Minibinder variants against a DUF3256 family protein

The target is a DUF3256 family protein from Bacteroidales.

Target sequence: MKSNKITHTIAFFIIGLFTFVSSQAQEAKTLFINVPDSLCPLLTKVNREDCIDFLSSKMKAQVENRFGQKSEMTDLSKDYIRMQMTPETTWQMKVLALNDTTNVICTVATACAPACDSSIRFYTTDWKPLTADSFITLPVMNDFLLTPDSTAIYEFDEASRSADILLMKVDMNKENTELAVTLSTPDYMSKETAEKLKPFLRRPIVYQWKNGAFTK

Starting binder sequence: MKVNFLMKDLEEKPSPKTFFKAMLIVILQGKETAEEFFEKLREKFGEEFKEEFDELEKSMKEIFS

In silico complex, binder last:
């Protein structure tokens, strides 16, 4: 084979390999396998690799975490992962386009004890932390409340006084870029006071990813 | 994540099970957050639950070592 044909074949193969590797490097599975241990302390790299291999083989993606409990990957797509880390905690990640050439990672960690609360975080694709305020303005308590007219204002004021801590469950949709925030505070309250607040609760607040941020 | 709501539940139902659950929650927040939270727990419950906290601390050190 002449050296010119070998040179063109090698160059074509290298270009194709580079494109393929770059596409896989931005997929959720590759990003998840390479998450620093400090950001995913319950799962070893072998645990993360095994979860990916199990779901890719259409098997239950259950592993034993560092605490001897079962962890399970319940969802895997090109841009989304959901983990049941412990019976009480879940973890989600989504790969989101910041612009035409750059992605960001959004993670949501949720703990239910039994009322749920979530932490949302953003990272570069090499897992460097970004400031969440650049990407989302989370709701405040009043955003979840329907302030009534004067005929029910005393009932509202009495019920809302017991809602003294803001607990929110954040869920990312596995099939689109929706992010939903649900008020969890009633699950923390006594059954009696939660029932009194119920008439004054709004529906979950839904954000869409647009122009590099979650907006509602 | 609001780790303060965990203190309310822990004060109402202090037990080895609730301390272990709180450990798992705060570990997901990172080493510094977990260490700070466990110092607050040890200050409040450490004498009553000494053996449980010694065991939890050993587990946390293994994870973050």
């Amino acid at each position: 084979m002449k050296s010119n044909k070998i040179t063109h074949t090698i160059a074509f193969f290298i270009i194709g390999l580079f494109t393929f590797v770059s596409s896989q490097a931005q997929e959720a599975k590759t990003l998840f396998i390479n998450v620093p241990d400090s950001l995913c302390p319950l799962l070893t790299k072998v645990n993360r690799e095994d979860c990916i291999d199990f779901l890719s083989s259409k098997m239950k993606a259950q592993v034993e975490n560092r605490f001897g409990q079962k962890s399970e990957m319940t969802d895997l797509s090109k841009d989304y992962i959901r983990m049941q880390m412990t019976p009480e905690t879940t973890w989600q990640m989504k790969v989101l386009a910041l612009n035409d050439t750059t992605n960001v990672i959004c993670t949501v960690a949720t703990a239910c004890a039994p009322a749920c609360d979530s932490s949302i975080r953003f990272y570069t694709t090499d897992w460097k932390p970004l400031t969440a305020d650049s990407f989302i303005t989370l709701p405040v308590m009043n955003d979840f409340l329907l302030t009534p007219d004067s005929t029910a204002i005393y009932e509202f004021d009495e019920a809302s006084r017991s809602a003294d801590i803001l607990l929110m469950k954040v869920d990312m949709n596995k099939e689109n870029t929706e992010l939903a925030v649900t008020l969890s505070t009633p699950d923390y309250m006594s059954k009696e006071t939660a029932e009194k607040l119920k008439p004054f609760l709004r529906r979950p607040i839904v954000y869409q990813w647009k122009n590099g941020a979650f907006t509602k | 994540m609001k780790v303060n709501f965990l203190m309310k539940d822990l004060e109402e139902k202090p037990s080895p099970k609730t301390f272990f659950k709180a450990m798992l929650i705060v570990i997901l927040q990172g080493k510094e957050t977990a260490e700070e939270f466990f110092e607050k727990l040890r200050e409040k419950f450490g004498e009553e639950f000494k053996e449980e906290f010694d065991e939890l601390e050993k587990s946390m050190k293994e994870i973050f070592s």

All structures here are models, and every effect on binding is a prediction drawn from them, not a measurement.

The starting binder serves as the template for K2R and I27F. Binder Lys2, in the N-terminal loop, makes a backbone hydrogen bond to target Asp117 and rests against Leu166, while binder Ile27, in helix 2, lies against target Pro41 and Phe67. Predicted affinity falls. The variant cannot be placed reliably on the target, so there are no new contacts to interpret, and neither edit is kept.

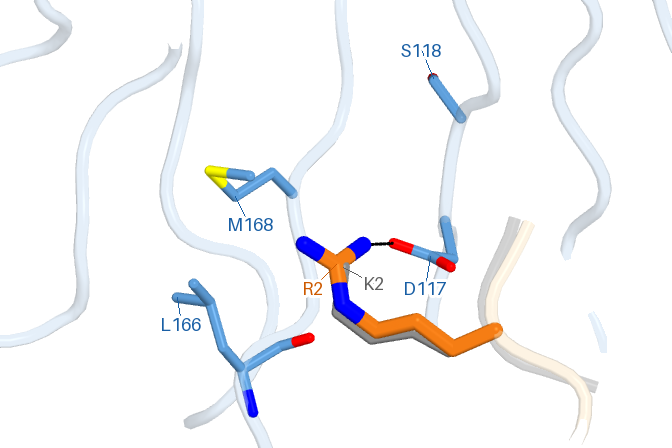
K2R beside target Asp117, Ser118, Leu166 and Met168, with the old side chain in gray, the new one in orange and target residues in blue. Each close-up shows one of several predicted models, with close polar atoms joined by dashes; some don't hold up in repeat predictions, and the text doesn't count them.

K2F is next paired with L24F. Binder Lys2 sits at target Asp117 and Leu166, and binder Leu24, in helix 2, meets target Phe67 and Thr86. The pair is disfavored by the calculation and dropped. Its binding mode is uncertain; two added rings may be hard to accommodate, but no contacts are available to support that idea.

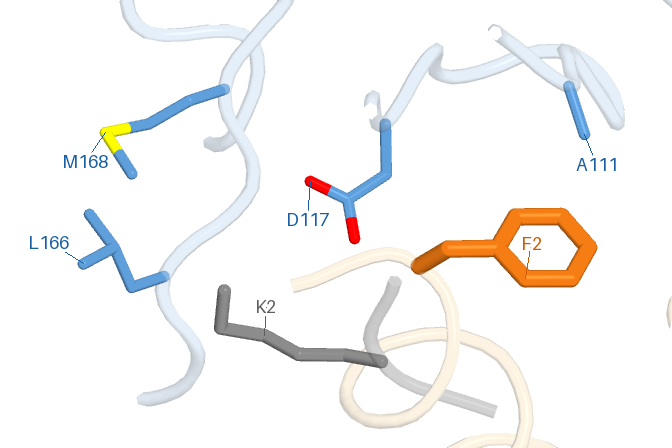
K2F with target Ala111, Asp117, Leu166 and Met168.

Another variant combines K2Y with F5H, replacing the same lysine along with binder Phe5, which leans from helix 1 onto target Asp117 and Leu167. This is expected to be a weaker binder, and the template stays. Again no dependable bound structure emerges. Since each edit of Lys2 has come with a partner, the losses cannot be assigned to that position alone.

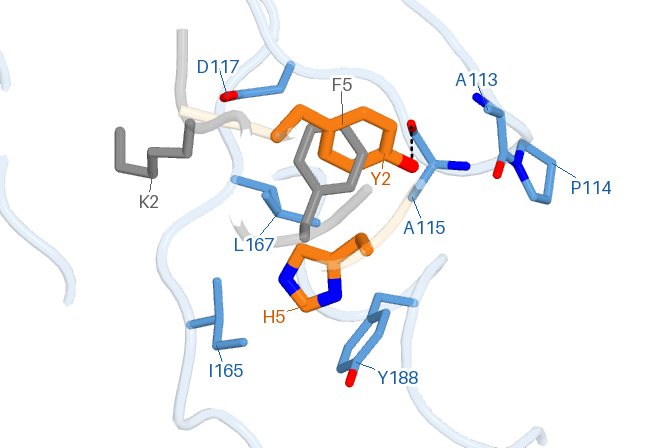
K2Y and F5H near target Ala113, Ala115, Asp117, Leu167 and Tyr188.

L28Q changes a single residue in helix 2, where binder Leu28 touches target Thr89. Predicted affinity rises sharply, and the variant becomes the template. Gln28 hydrogen-bonds to target Thr89 and fits against Leu42 and Met85. Nearby, binder Leu24 gains contact with target Gln69, and binder Ile27 with target Leu42. Glutamine probably suits this mixed site because its methylene groups can lie along nonpolar side chains while its amide pairs with the threonine.

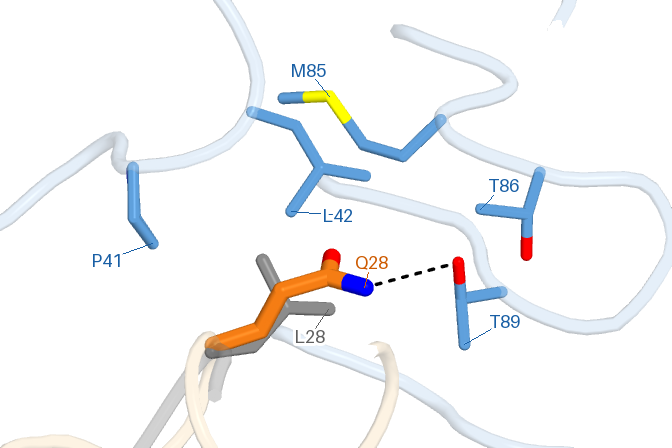
L28Q among target Pro41, Leu42, Met85, Thr86 and Thr89.

F5Y and M23F are made together. In the current template, binder Phe5 contacts target Asp117, Leu167 and Tyr188, and binder Met23, in helix 2, contacts target Phe67. The calculation favors the variant, and both edits are carried forward. Tyr5 keeps its ring against target Leu167 and Tyr188, and it both touches Ala113 and Ala115 and hydrogen-bonds to their backbone. Phe23 stays on target Phe67. The added hydroxyl plausibly anchors helix 1 to that target loop, though aromatic packing at position 23 could also contribute, and the two effects are not separated.

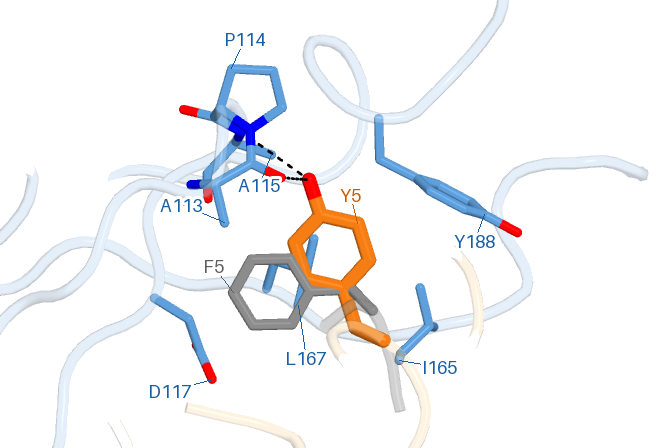
F5Y with target Ala113, Pro114, Ala115, Leu167 and Tyr188.

The edits L6F and I63V fall in helices 1 and 3. Binder Leu6 only grazes target Ala113, whereas binder Ile63 sits against target Pro41 and Phe67. Predicted affinity is essentially unchanged, so the template stands. Phe6 reaches target Ala111 and Ala113, and Val63 keeps the partners of the isoleucine. Either both positions tolerate some change in size, or a gain at one offsets a loss at the other.

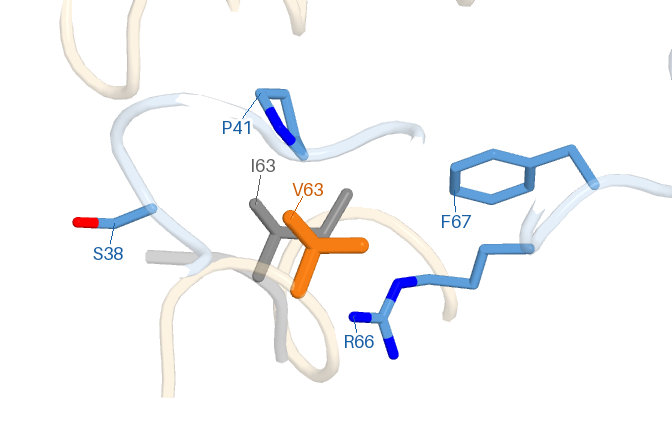
I63V near target Ser38, Pro41, Arg66 and Phe67.

K2G and K21M remove two positive charges from the binder. Lys2 now forms a salt bridge and a backbone hydrogen bond with target Asp117, bonds to the backbone of Leu166 and touches Leu167. Binder Lys21, in helix 2, forms a salt bridge with target Glu88. The calculation shows no real preference, and the edits are not kept. Gly2 hardly reaches Asp117, and Met21 simply rests on Glu88. Binder Tyr5 loses packing with target Ala115 and Leu167, and binder Lys8 loses a hydrogen bond to target Tyr188, while binder Leu24 picks up target Thr86. The salt bridges may be worth little overall, as is common where water competes for charged groups.

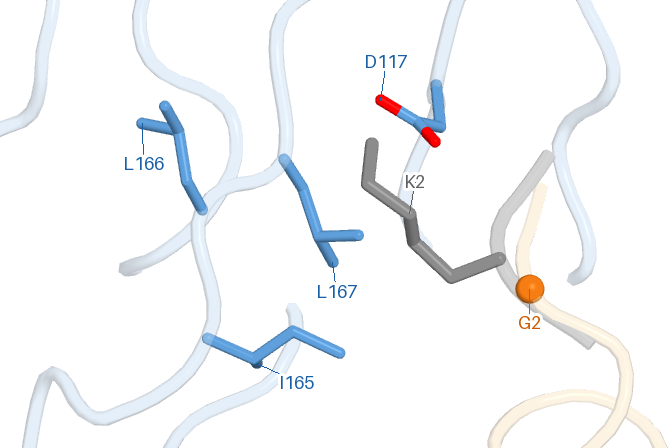
K2G beside target Asp117, Ile165, Leu166 and Leu167.

M1I comes with Q28F. Binder Met1 lies on target Ala111 and Asp117, and binder Gln28 sits among target Leu42, Met85 and Thr89, hydrogen-bonded to the threonine. This variant is expected to be a much weaker binder and is set aside. Ile1 keeps both neighbors and adds a backbone hydrogen bond to target Ser119. Phe28 spreads over target Pro41, Leu42, Met85, Trp91 and Ala109 but leaves Thr89, and binder Leu24 shifts from target Gln69 to Thr86. The likely cost is the lost polar pairing, which broader nonpolar contact apparently does not repay, although M1I may share in the effect.

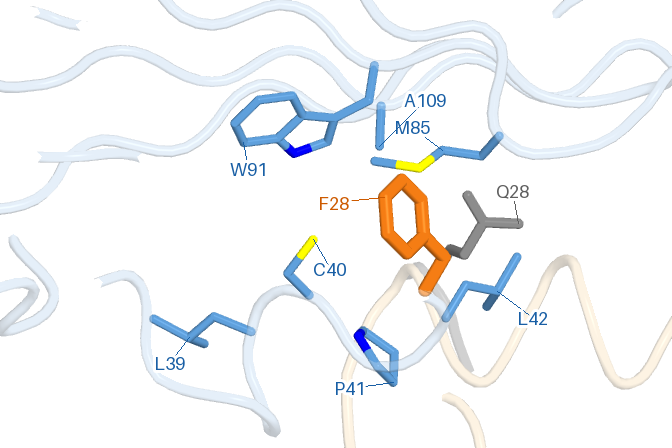
Q28F among target Pro41, Leu42, Met85, Trp91 and Ala109.

I27V and Q28I alter adjacent residues of helix 2. Binder Ile27 covers target Pro41, Leu42 and Phe67, next to the bond between binder Gln28 and target Thr89. Predicted affinity decreases, leaving the template as it is. Val27 reaches only Pro41, and Ile28 touches Leu42 and Thr89 without the hydrogen bond or the contact with target Met85. Thinner packing at position 27 and the missing amide at 28 could each account for the decrease.

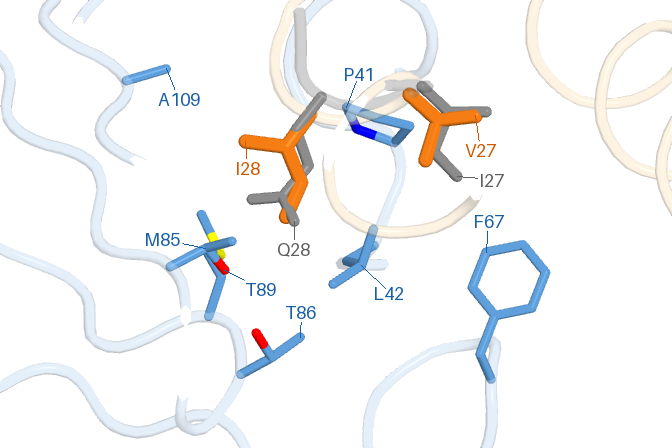
Q28I and I27V with target Pro41, Leu42, Phe67, Met85 and Thr89.

Q28L is combined with I63W. The binder's glutamine engages target Leu42, Met85 and Thr89, and its isoleucine meets target Pro41 and Phe67. The combination is strongly disfavored by the calculation and is not adopted. Leu28 touches Leu42 and Phe67, with no bond to Thr89, while Trp63 extends across target Pro41, Leu42, Arg66 and Phe67. Binder Tyr5 gains target Ile165, but binder Phe20 and Phe23 both lose target Phe67, and binder Leu24 loses target Gln69. The large indole may displace helix 2 from its seat, compounding the loss of the amide.

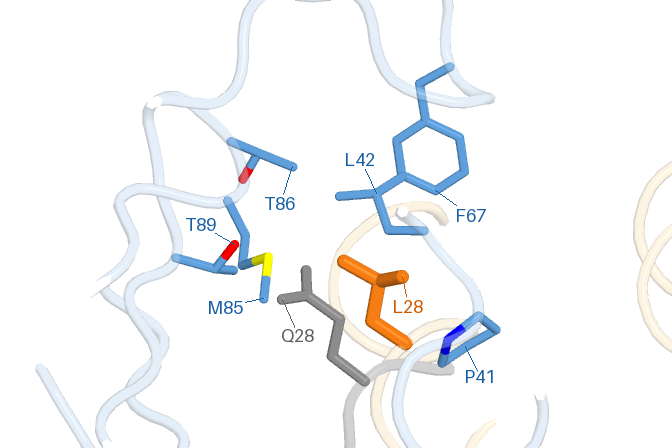
Q28L near target Pro41, Leu42, Phe67, Met85 and Thr89.

In the variant with D9G and F64L, the replaced binder residues are Asp9 of helix 1, which brushes target Ala113, and Phe64 of helix 3, which rests on target Ser38. Predicted affinity holds about level, and the template is retained. Gly9 has no lasting contact, and Leu64 touches target Ser38 and Pro41. Binder Ile63 gains target Arg66, while the bond from binder Lys8 to target Tyr188 disappears. Neither original side chain appears essential.

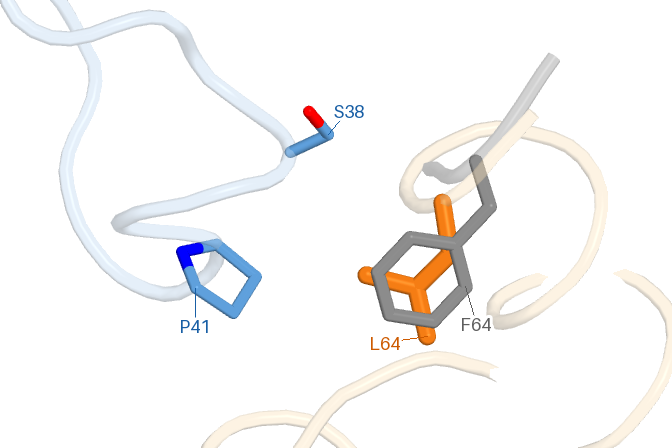
F64L beside target Ser38 and Pro41.

I25T and Q28P both lie in helix 2, where binder Ile25 touches target Ala111 and binder Gln28 bonds to target Thr89. Predicted affinity falls steeply, and both edits are discarded. Thr25 meets Thr89, and Pro28 retains only target Leu42. Binder Gln29 gains target Ala109, but binder Met1 leaves target Ala111 and binder Lys8 loses its bond to target Tyr188. Proline lacks both the side-chain amide and the backbone NH that a helix uses, so it probably costs local shape as well as the bond to Thr89. The share of I25T is unknown.

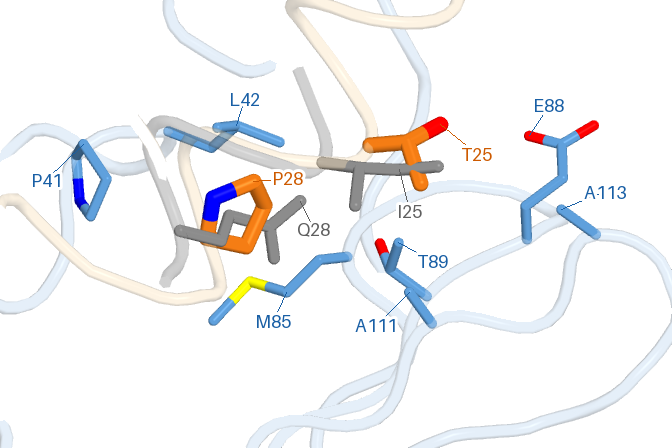
Q28P and I25T with target Leu42, Met85, Glu88, Thr89 and Ala111.

N4E puts a negative charge in helix 1, where binder Asn4 has no consistent partner on the target. The variant is expected to bind about as well as the template and is not carried forward. Glu4 finds no regular partner either, which probably explains the indifference.

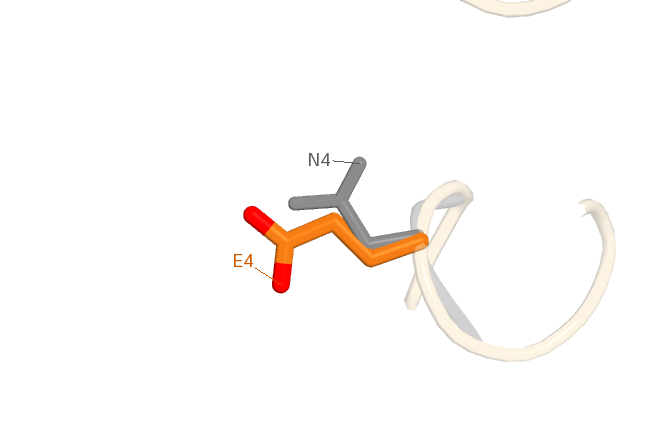
N4E, with no target residue close enough to be drawn.

F64Y adds a hydroxyl to binder Phe64, whose ring lies against target Ser38. There is no clear change in predicted affinity, and the template keeps its phenylalanine. Tyr64 makes the same contact and gains no hydrogen bond to the target. Together with the leucine variant, this suggests a permissive position.

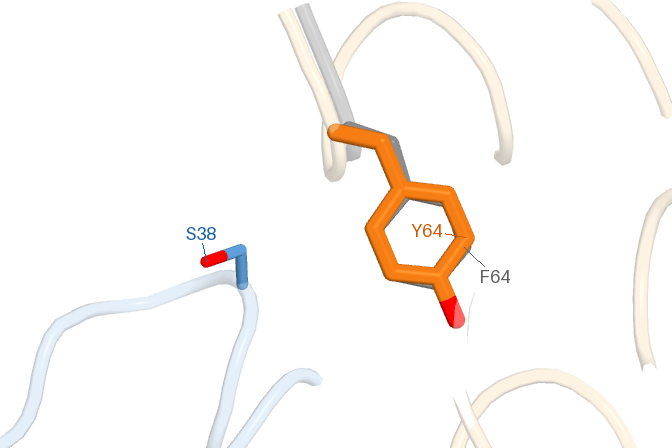
F64Y beside target Ser38.

D9V is paired with F53I. Binder Asp9 makes only glancing contact with target Ala113, and binder Phe53, in helix 3, has no persistent contact with the target. Predicted affinity increases, and both edits enter the template. Val9 still only skims Ala113, and Ile53 stays off the interface, so their own contacts do not explain the result. Elsewhere, binder Asn4 and Tyr5 gain target Ile165, and binder Gln29 bonds to the backbone of target Ala109, while binder Lys8 gives up its bond to target Tyr188. A small rearrangement of the helices is a possible cause, and neither edit can be credited alone.

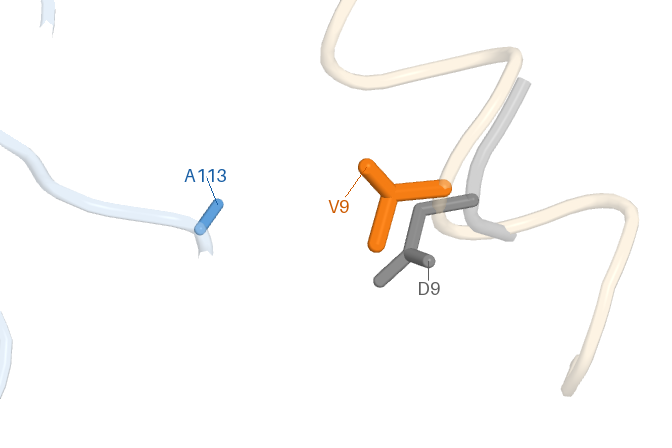
D9V beside target Ala113.

This template is the best design of the series. It carries F5Y, D9V, M23F, L28Q and F53I, has a confidently modelled interface, and is expected to be a much stronger binder than the starting design.

Final binder sequence: MKVNYLMKVLEEKPSPKTFFKAFLIVIQQGKETAEEFFEKLREKFGEEFKEEIDELEKSMKEIFS

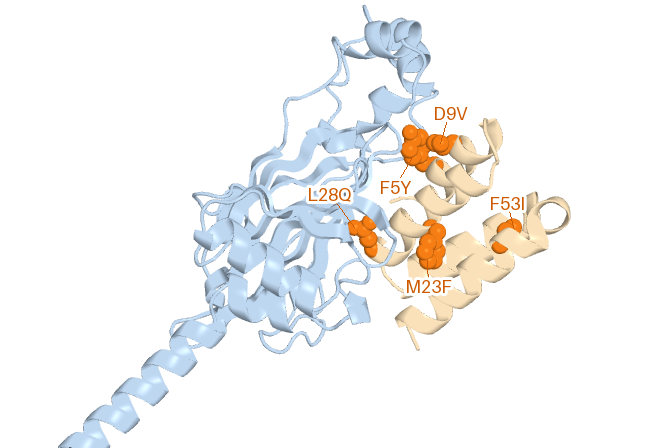
The whole final complex, with the target in pale blue, the binder in pale orange and the side chains that differ from the start as orange spheres.

Against this target, the predictions most clearly favor glutamine at binder position 28, where it can lie against target Leu42 and Met85 while hydrogen-bonding to Thr89. It is the only edit to raise predicted affinity on its own, and variants replacing it with phenylalanine, isoleucine, leucine or proline are all disfavored, though each carries a second edit. Around it, the favored binder offers a nonpolar face: Phe20, Phe23, Leu24 and Ile27 gather on target Phe67, and binder Ile27 and Ile63 cover target Pro41. At binder position 5, tyrosine, favored together with Phe23, supplies a ring for target Leu167 and Tyr188 and a hydroxyl for the backbone of Ala113 and Ala115. Binder Gln29 adds hydrogen bonds to target Ala109, Ser119 and Arg121, and the binder's Val9 and Ile53 are favored as a pair, probably indirectly.

The predictions are largely indifferent to the edits tried at binder positions 4 and 64, and to the joint removal of the salt bridges at positions 2 and 21. They disfavor the variants with arginine or an aromatic residue at position 2, histidine at 5, phenylalanine at 24, phenylalanine or valine at 27, or tryptophan at 63, all of which appear only in pairs of edits. Above all, they argue against trading the glutamine's hydrogen bond for a larger nonpolar surface.